# Nanobody substitutions at a transketolase surface

A phenylalanine on a strand of the target, transketolase, marked this site, offering an aromatic ring amid neighbouring helices and loops. The binder was a 125-residue nanobody. All structures here were predicted, and each verdict on binding came from a computed assessment of the modelled interface, not from measurement.

Target sequence: MALEDLAMFRSVPMSTVFYPSDGVSTEKAVELAANTKGICFIRTSRPENAIIYSNKEDFQIGQAKVVLKSQDDQVTVIGAGVTLHEVAAAFLMKKEKINIRVLDPFTIKPLDRKLILDSARATKGRILTVEDHYYEGGIGEAVSSAVVGEPSVTVTRLAISQVPRSGKPAELLKMFGIDKDAIVQAVKGLVSKA

Starting nanobody: EVQLVESGGGVVQPGGSLRLSCAASGFTFSDYAMYWYRQAAGIERELIASIMGERYTHYVDSVKGRFTISRDNSENTMYLQMNSLRAEDTGLYYCAKSLTMEMIIGPGAELYVYWGQGTLVTVSS

Numbering ran sequentially along each chain, without an antibody scheme. In the starting model, CDR3 lay along the strand carrying that phenylalanine, target F41, with backbone hydrogen bonds from binder M103 to target I42 and from binder I105 to target C40. CDR2 rested against the target helix bearing T26, E27 and V30. Each candidate was made from and compared with the reference, the best design up to that point.

1. The substitutions were Y to Q at position 56, T to E at position 100 and I to W at position 104. Binder Y56 had rested on target G23, T26 and E27, binder T100 had grazed target F9, and binder I104 had lain against target I39 and F41. Predicted binding was weaker, and the starting design remained the reference. No reliable pose emerged, perhaps because a ring was lost from the helix or tryptophan crowded the strand.

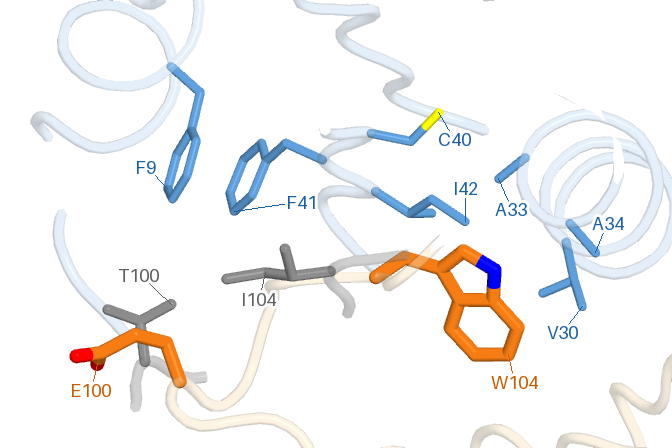
I to W at position 104 and T to E at position 100 near target F9, F41 and I42, with old side chains gray, new ones orange and target residues blue. Each close-up shows one of several predicted models, with close polar atoms joined by dashes; the discussion ignores those that don't recur across predictions.

2. This candidate combined H to M at position 58, I to M at position 105 and Y to V at position 112. Binder H58 had met target V30 and A34, binder I105 target A33 and C40, and binder Y112 target I39 and F41. It was a poorer predicted binder and was dropped. Its placement was uncertain although all the new side chains were nonpolar, suggesting that shape mattered as well as hydrophobicity.

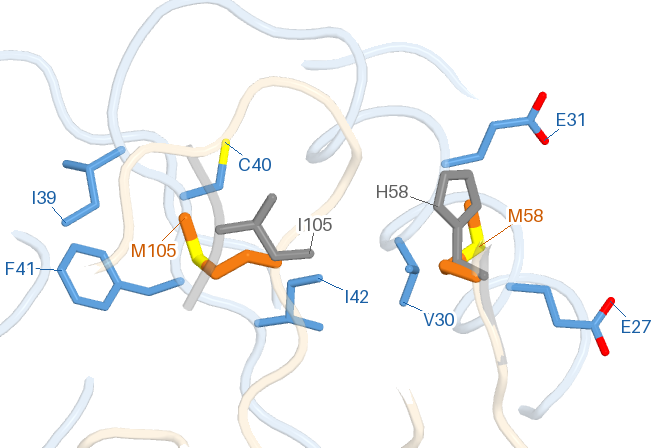
I to M at position 105 and H to M at position 58, overlaid on the reference pose near target V30 and C40.

3. G to L at position 53 came with E to S at position 102 and Y to F at position 112. Binder G53 had lacked a steady partner, while binder Y112 had covered target I39 and F41. Binder E102 had touched target F9, I42, R43 and the similarly charged D5. The set was predicted to be deleterious and was not kept. The complex could not be modelled reliably, and the old contacts did not explain why.

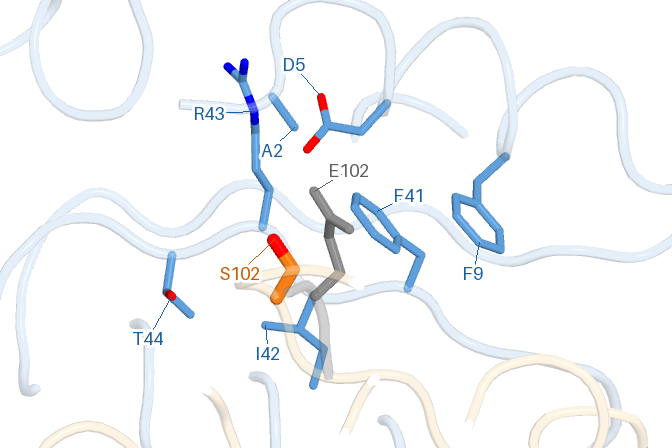
E to S at position 102, with target D5, F9, I42 and R43.

4. Next were S to I at position 50, Y to N at position 56 and I to N at position 105. Binder S50 had made no consistent contact, binder Y56 had lain on target G23, T26 and E27, and the binder's I105 side chain had met target A33. Predicted binding was weaker, so the reference stood. The pose was unresolved; small, polar asparagines may have covered the helix poorly.

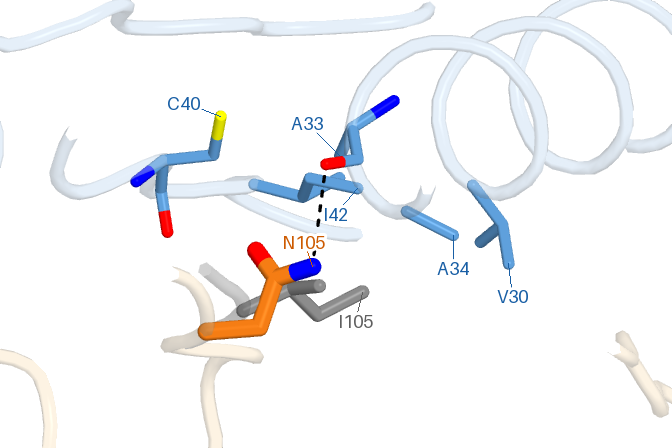
I to N at position 105, with target V30, A33 and C40.

5. The candidate carried M to I at position 52, Y to F at position 56 and I to E at position 105. Binder M52 had touched target T44, binder Y56 target G23, T26 and E27, and binder I105 target A33 and C40. A poorer predicted binder resulted and was set aside. It had no dependable placement, plausibly because burying a carboxylate beside target A33 was costly.

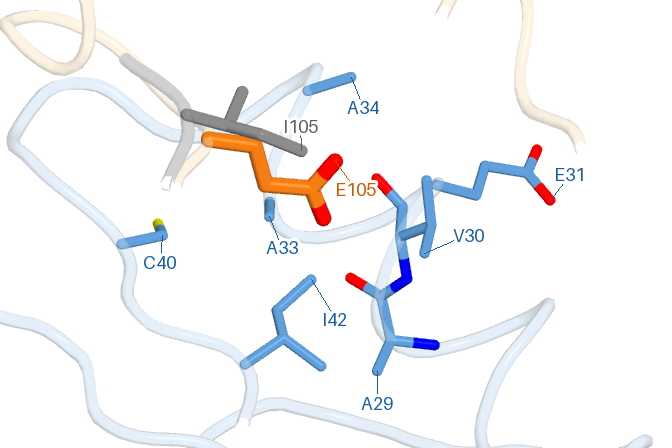
I to E at position 105, overlaid on the reference pose near target V30, A33 and A34.

6. Y to R at position 56 accompanied G to S at position 108 and Y to M at position 112. Binder Y56 had covered the helix around target T26, binder G108 had brushed target I39, and binder Y112 had met target I39 and F41. These substitutions were predicted to be deleterious and were discarded. New contacts could not be assigned, but flexible chains may have been poor replacements for flat rings.

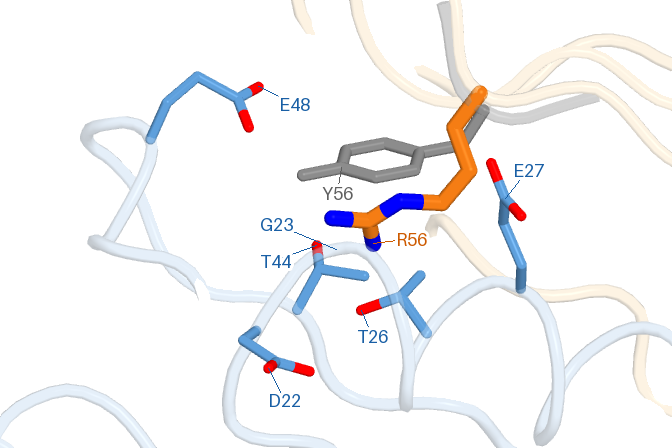
Y to R at position 56, overlaid on the reference pose near target G23, T26 and E27.

7. Within CDR3, the substitutions were E to V at position 102, A to G at position 109 and Y to T at position 112. Binder E102 had contacted target D5, F9, I42 and R43, binder A109 had skimmed target I39, and binder Y112 had rested on target I39 and F41. Predicted binding was weaker, leaving the reference unchanged. No trustworthy pose was found, and threonine was possibly too short to cover target F41.

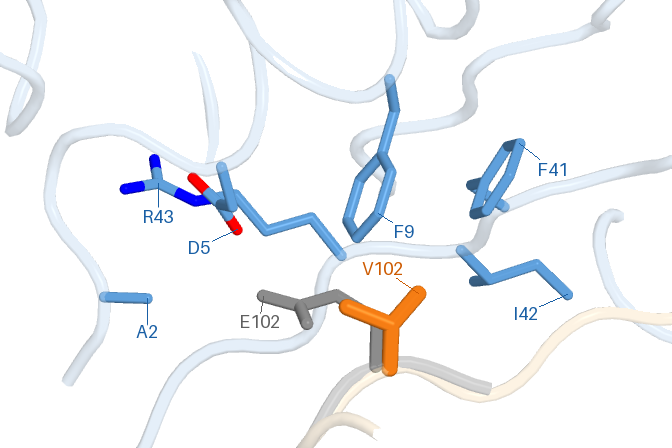
E to V at position 102, overlaid on the reference pose near target D5, F9 and I42.

8. This candidate joined Y to F at position 56, G to R at position 106 and Y to F at position 112. The binder's tyrosines had lain around target T26 and F41 respectively, and its glycine had grazed target G38. It was a poorer predicted binder and went no further. Its position on the target was uncertain. Arginine may have strained or crowded the loop, though a role for the hydroxyl of binder Y56 was also possible.

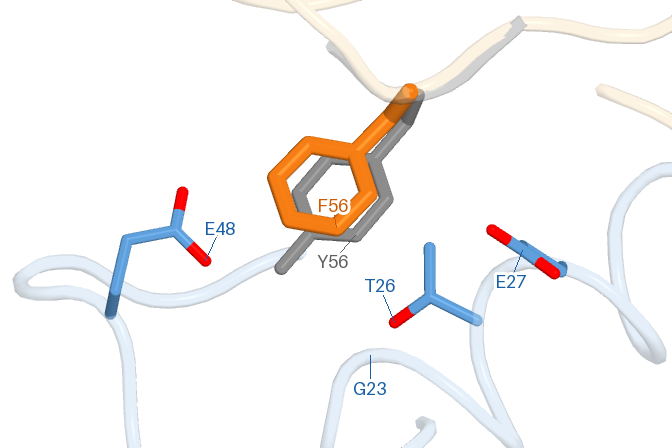
Y to F at position 56, overlaid on the reference pose near target G23, T26 and E27.

9. E to H at position 102 was tried with I to W at position 105 and A to V at position 109. Binder E102 had sat by target D5 and F9, binder I105 by target A33 and C40, and binder A109 at the edge of target I39. The combination was predicted to be deleterious and was dropped. The model gave no credible arrangement; tryptophan was perhaps too bulky to fit between helix and strand.

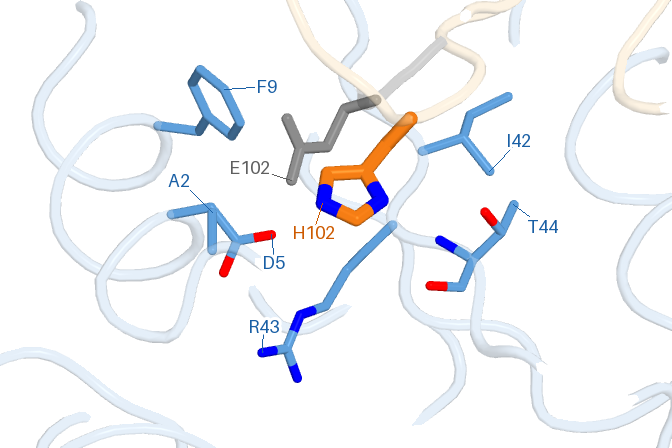
E to H at position 102, overlaid on the reference pose near target D5, F9 and R43.

10. The substitutions were S to Y at position 50, G to I at position 106 and P to E at position 107. Binder S50 had lacked a regular partner, while target G38 had been touched lightly by binder G106 and more fully by binder P107. Predicted binding was weaker, and the reference stayed. The pose was unreliable, possibly because glycine and proline had helped shape the turn in CDR3.

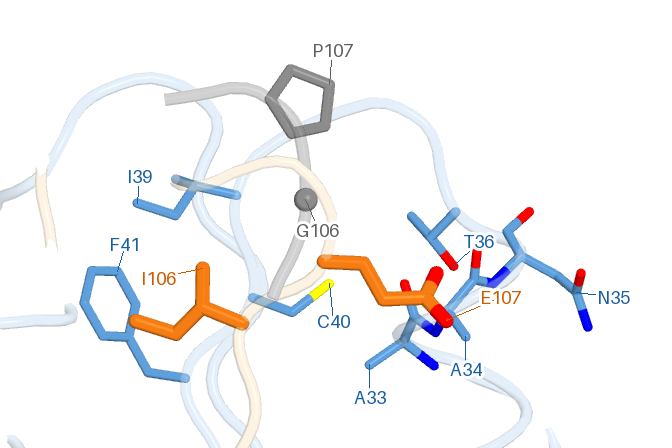
P to E at position 107 and G to I at position 106, overlaid on the reference pose near target A33, A34 and I39.

11. This candidate had E to D at position 54, M to E at position 101 and Y to F at position 112. Binder E54 and M101 had made no lasting contact, and binder Y112 had covered target I39 and F41. The set was predicted to be about neutral and was not carried forward. Binder E101 formed a salt bridge with target R46, without evident net benefit. Binder F112 kept the tyrosine's partners, suggesting that the hydroxyl was dispensable.

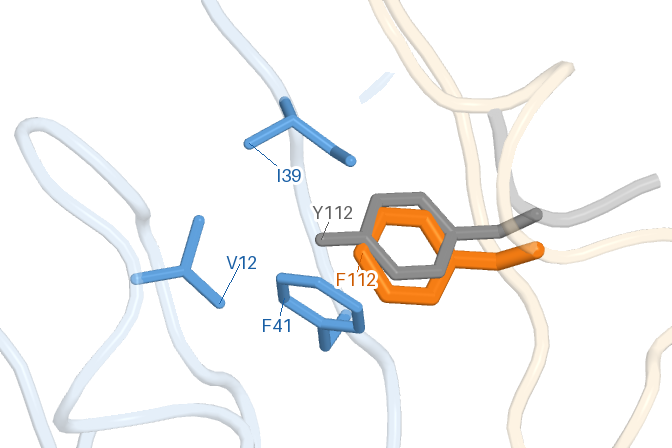
Y to F at position 112, with target V12, I39 and F41.

12. I to D at position 104 was paired with G to Y at position 108. Binder I104 had lain against target I39 and F41, and binder G108 had just reached target I39. The pair made a poorer predicted binder and was discarded. No pose could be trusted. Aspartate probably suited the nonpolar strand surface badly, although tyrosine could also have disturbed the loop.

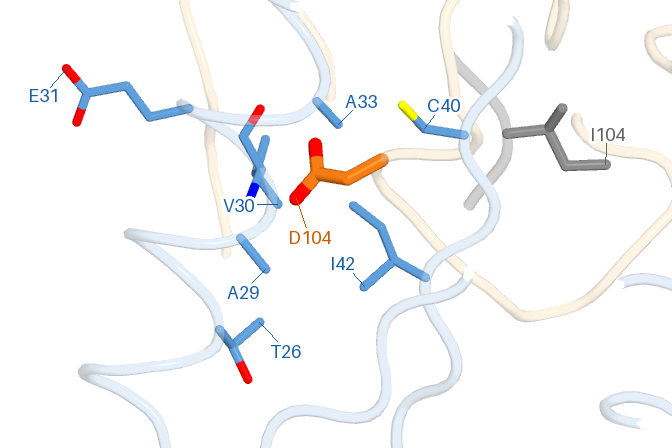
I to D at position 104, overlaid on the reference pose with target V30, C40 and I42.

13. The candidate combined E to A at position 102, A to G at position 109 and L to R at position 111. Binder E102 had touched target D5, F9, I42 and R43, binder A109 had grazed target I39, and binder L111 had lacked a steady contact. Predicted binding was far stronger, and this became the reference. Binder A102 rested on target F9, binder G109 still grazed target I39, and binder R111 found no regular partner. Elsewhere, binder D31 gained a salt bridge with target R46, while binder M103 lost its packing against target I42. Relief of repulsion from target D5 plausibly helped. However, candidates with serine, valine or histidine here had also shed the charge, so either alanine's small nonpolar side chain or the accompanying substitutions probably mattered too.

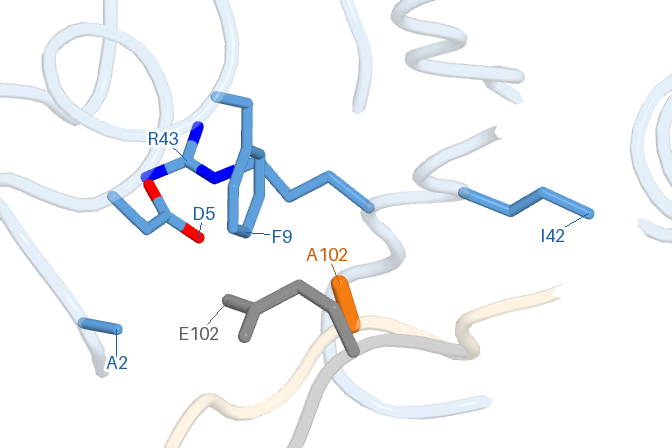
E to A at position 102, with target D5, F9, I42 and R43.

14. M to N at position 52 came with I to W at position 105. Binder M52 had leaned on target T44, and binder I105 had met target A33 while hydrogen bonding to target C40. The pair was predicted to be strongly deleterious and was not kept. As in candidate 9, a design with tryptophan at 105 could not be placed reliably, again suggesting limited room, though losing the methionine may have contributed.

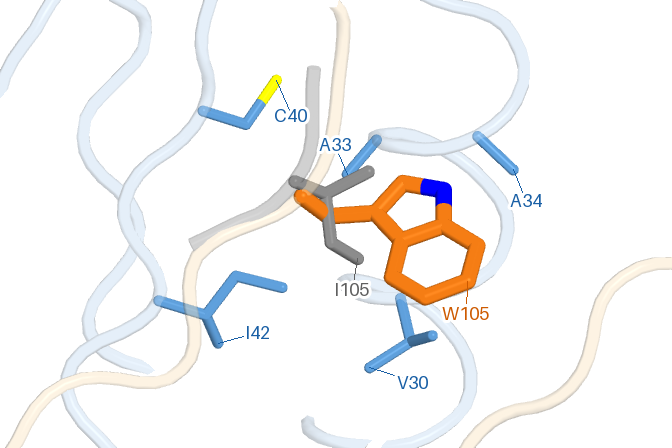
I to W at position 105, with target V30, A33 and C40.

15. The substitutions were M to D at position 101 and Y to F at position 112. In the reference, binder M101 had touched target M1, and binder Y112 target I39 and F41. This was a better predicted binder and replaced the reference. Binder F112 lay among target M8, V12 and F41, and binder D101 made a backbone hydrogen bond to target T44 despite sitting near the acidic target D5. Binder T100 gained contact with target A2 and D5, as did binder I105 with target V30. A ring without a hydroxyl may have suited its nonpolar neighbours, but phenylalanine had also appeared in candidates 3, 8 and 11, so any benefit seemed to depend on context.

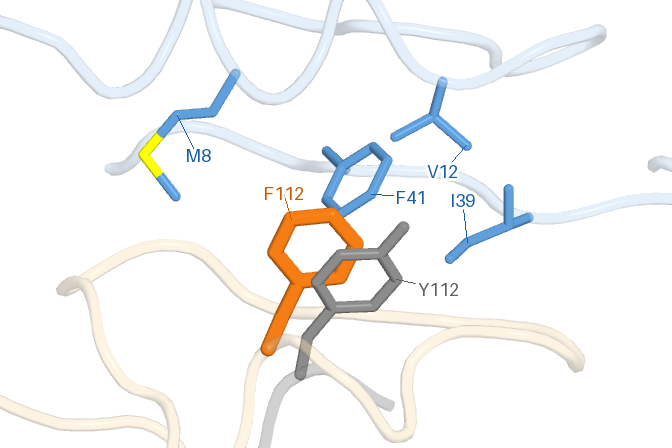
Y to F at position 112, with target M8, V12 and F41.

16. This candidate carried Y to W at position 56, P to Y at position 107 and G to L at position 108. Binder Y56 had covered target T26, E27 and V30, binder P107 had skimmed target G38 and I39, and binder G108 had brushed target I39. Predicted binding was much weaker, and the reference was retained. The binding geometry was unresolved. Every substitution added bulk, which may have crowded the helix or distorted the CDR3 turn.

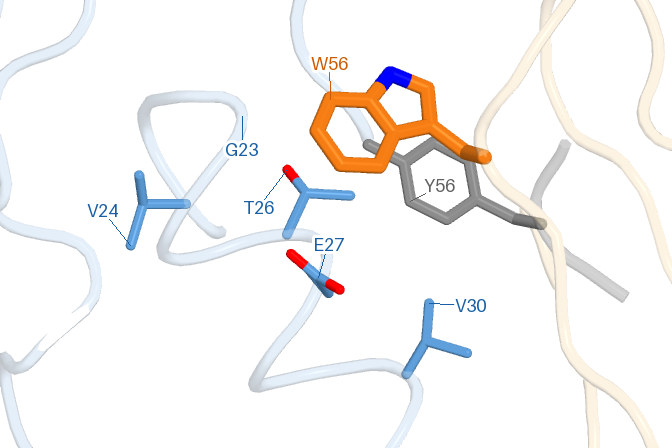
Y to W at position 56, with target T26, E27 and V30.

17. M to W at position 52 was combined with T to S at position 100. Binder M52 had contacted target T44, and binder T100 target A2, D5 and F9. The pair was predicted to be deleterious and was set aside. Binder W52 still met target T44, but binder S100 only grazed the threonine's partners, making the missing methyl group a likely cause.

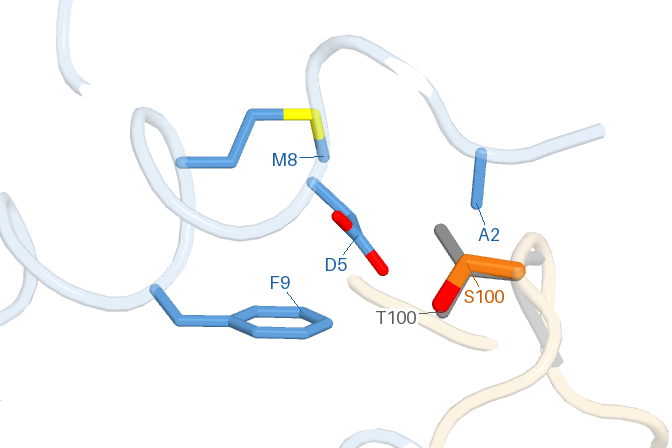
T to S at position 100, with target A2, D5 and F9.

18. The candidate joined G to L at position 53, T to K at position 57 and I to M at position 104. Binder G53 had made no consistent contact, binder T57 had brushed target V30, and binder I104 had lain on target I39 and F41. Predicted binding was stronger, making this the reference. Binder L53 reached target P47, binder K57 had no steady partner, and binder M104 rested on target F41. The added nonpolar contact with the proline may have helped, although leucine at 53 had not sufficed in candidate 3.

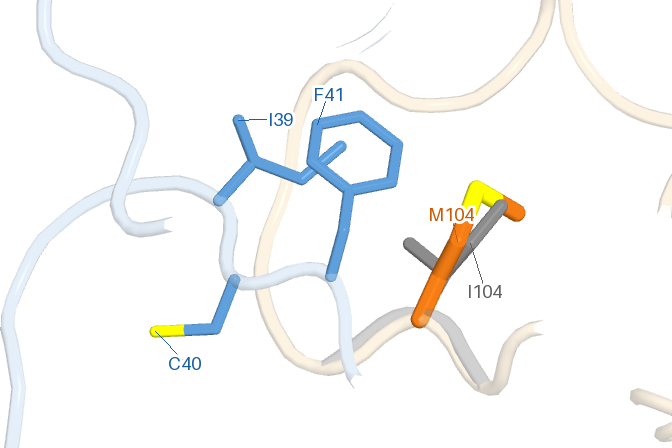
I to M at position 104, with target I39, C40 and F41.

Candidate 18 was the best design overall, a far better predicted binder than the start, with a confidently modelled interface. It carried the new residues L53, K57, D101, A102, M104, G109, R111 and F112.

Final nanobody: EVQLVESGGGVVQPGGSLRLSCAASGFTFSDYAMYWYRQAAGIERELIASIMLERYKHYVDSVKGRFTISRDNSENTMYLQMNSLRAEDTGLYYCAKSLTDAMMIGPGGERFVYWGQGTLVTVSS

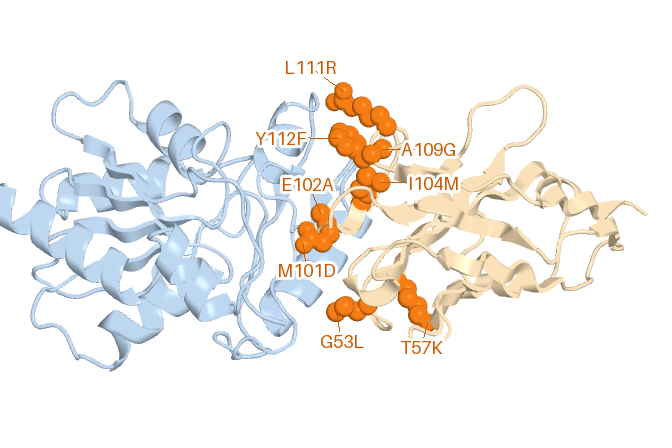
The whole final complex, with the target pale blue, the binder pale orange and side chains that differ from the start as orange spheres.

No substitution was tested alone, so the preferences at individual positions remained inferences. The predictions favored a CDR3 whose backbone at 103 and 105 paired with target I42 and C40, surrounded by nonpolar side chains of suitable size. These were isoleucine at 105 for target V30 and A33, methionine or isoleucine at 104 for target F41, and phenylalanine at 112 for target M8, V12 and F41. Near target F9 they favored threonine at 100 and a small, uncharged alanine at 102, with aspartate accommodated at 101.

In CDR2, the favored design placed methionine at 52 on target T44, leucine at 53 on target P47, tyrosine at 56 across target T26, E27 and V30, and histidine at 58 on target A34, while binder R55 formed a salt bridge with target E27. The predictions disfavored candidates that put an acidic residue or tryptophan at 104 or 105, removed the ring at 112, replaced the tyrosine at 56, or altered the binder's glycine-proline-glycine stretch at 106 to 108.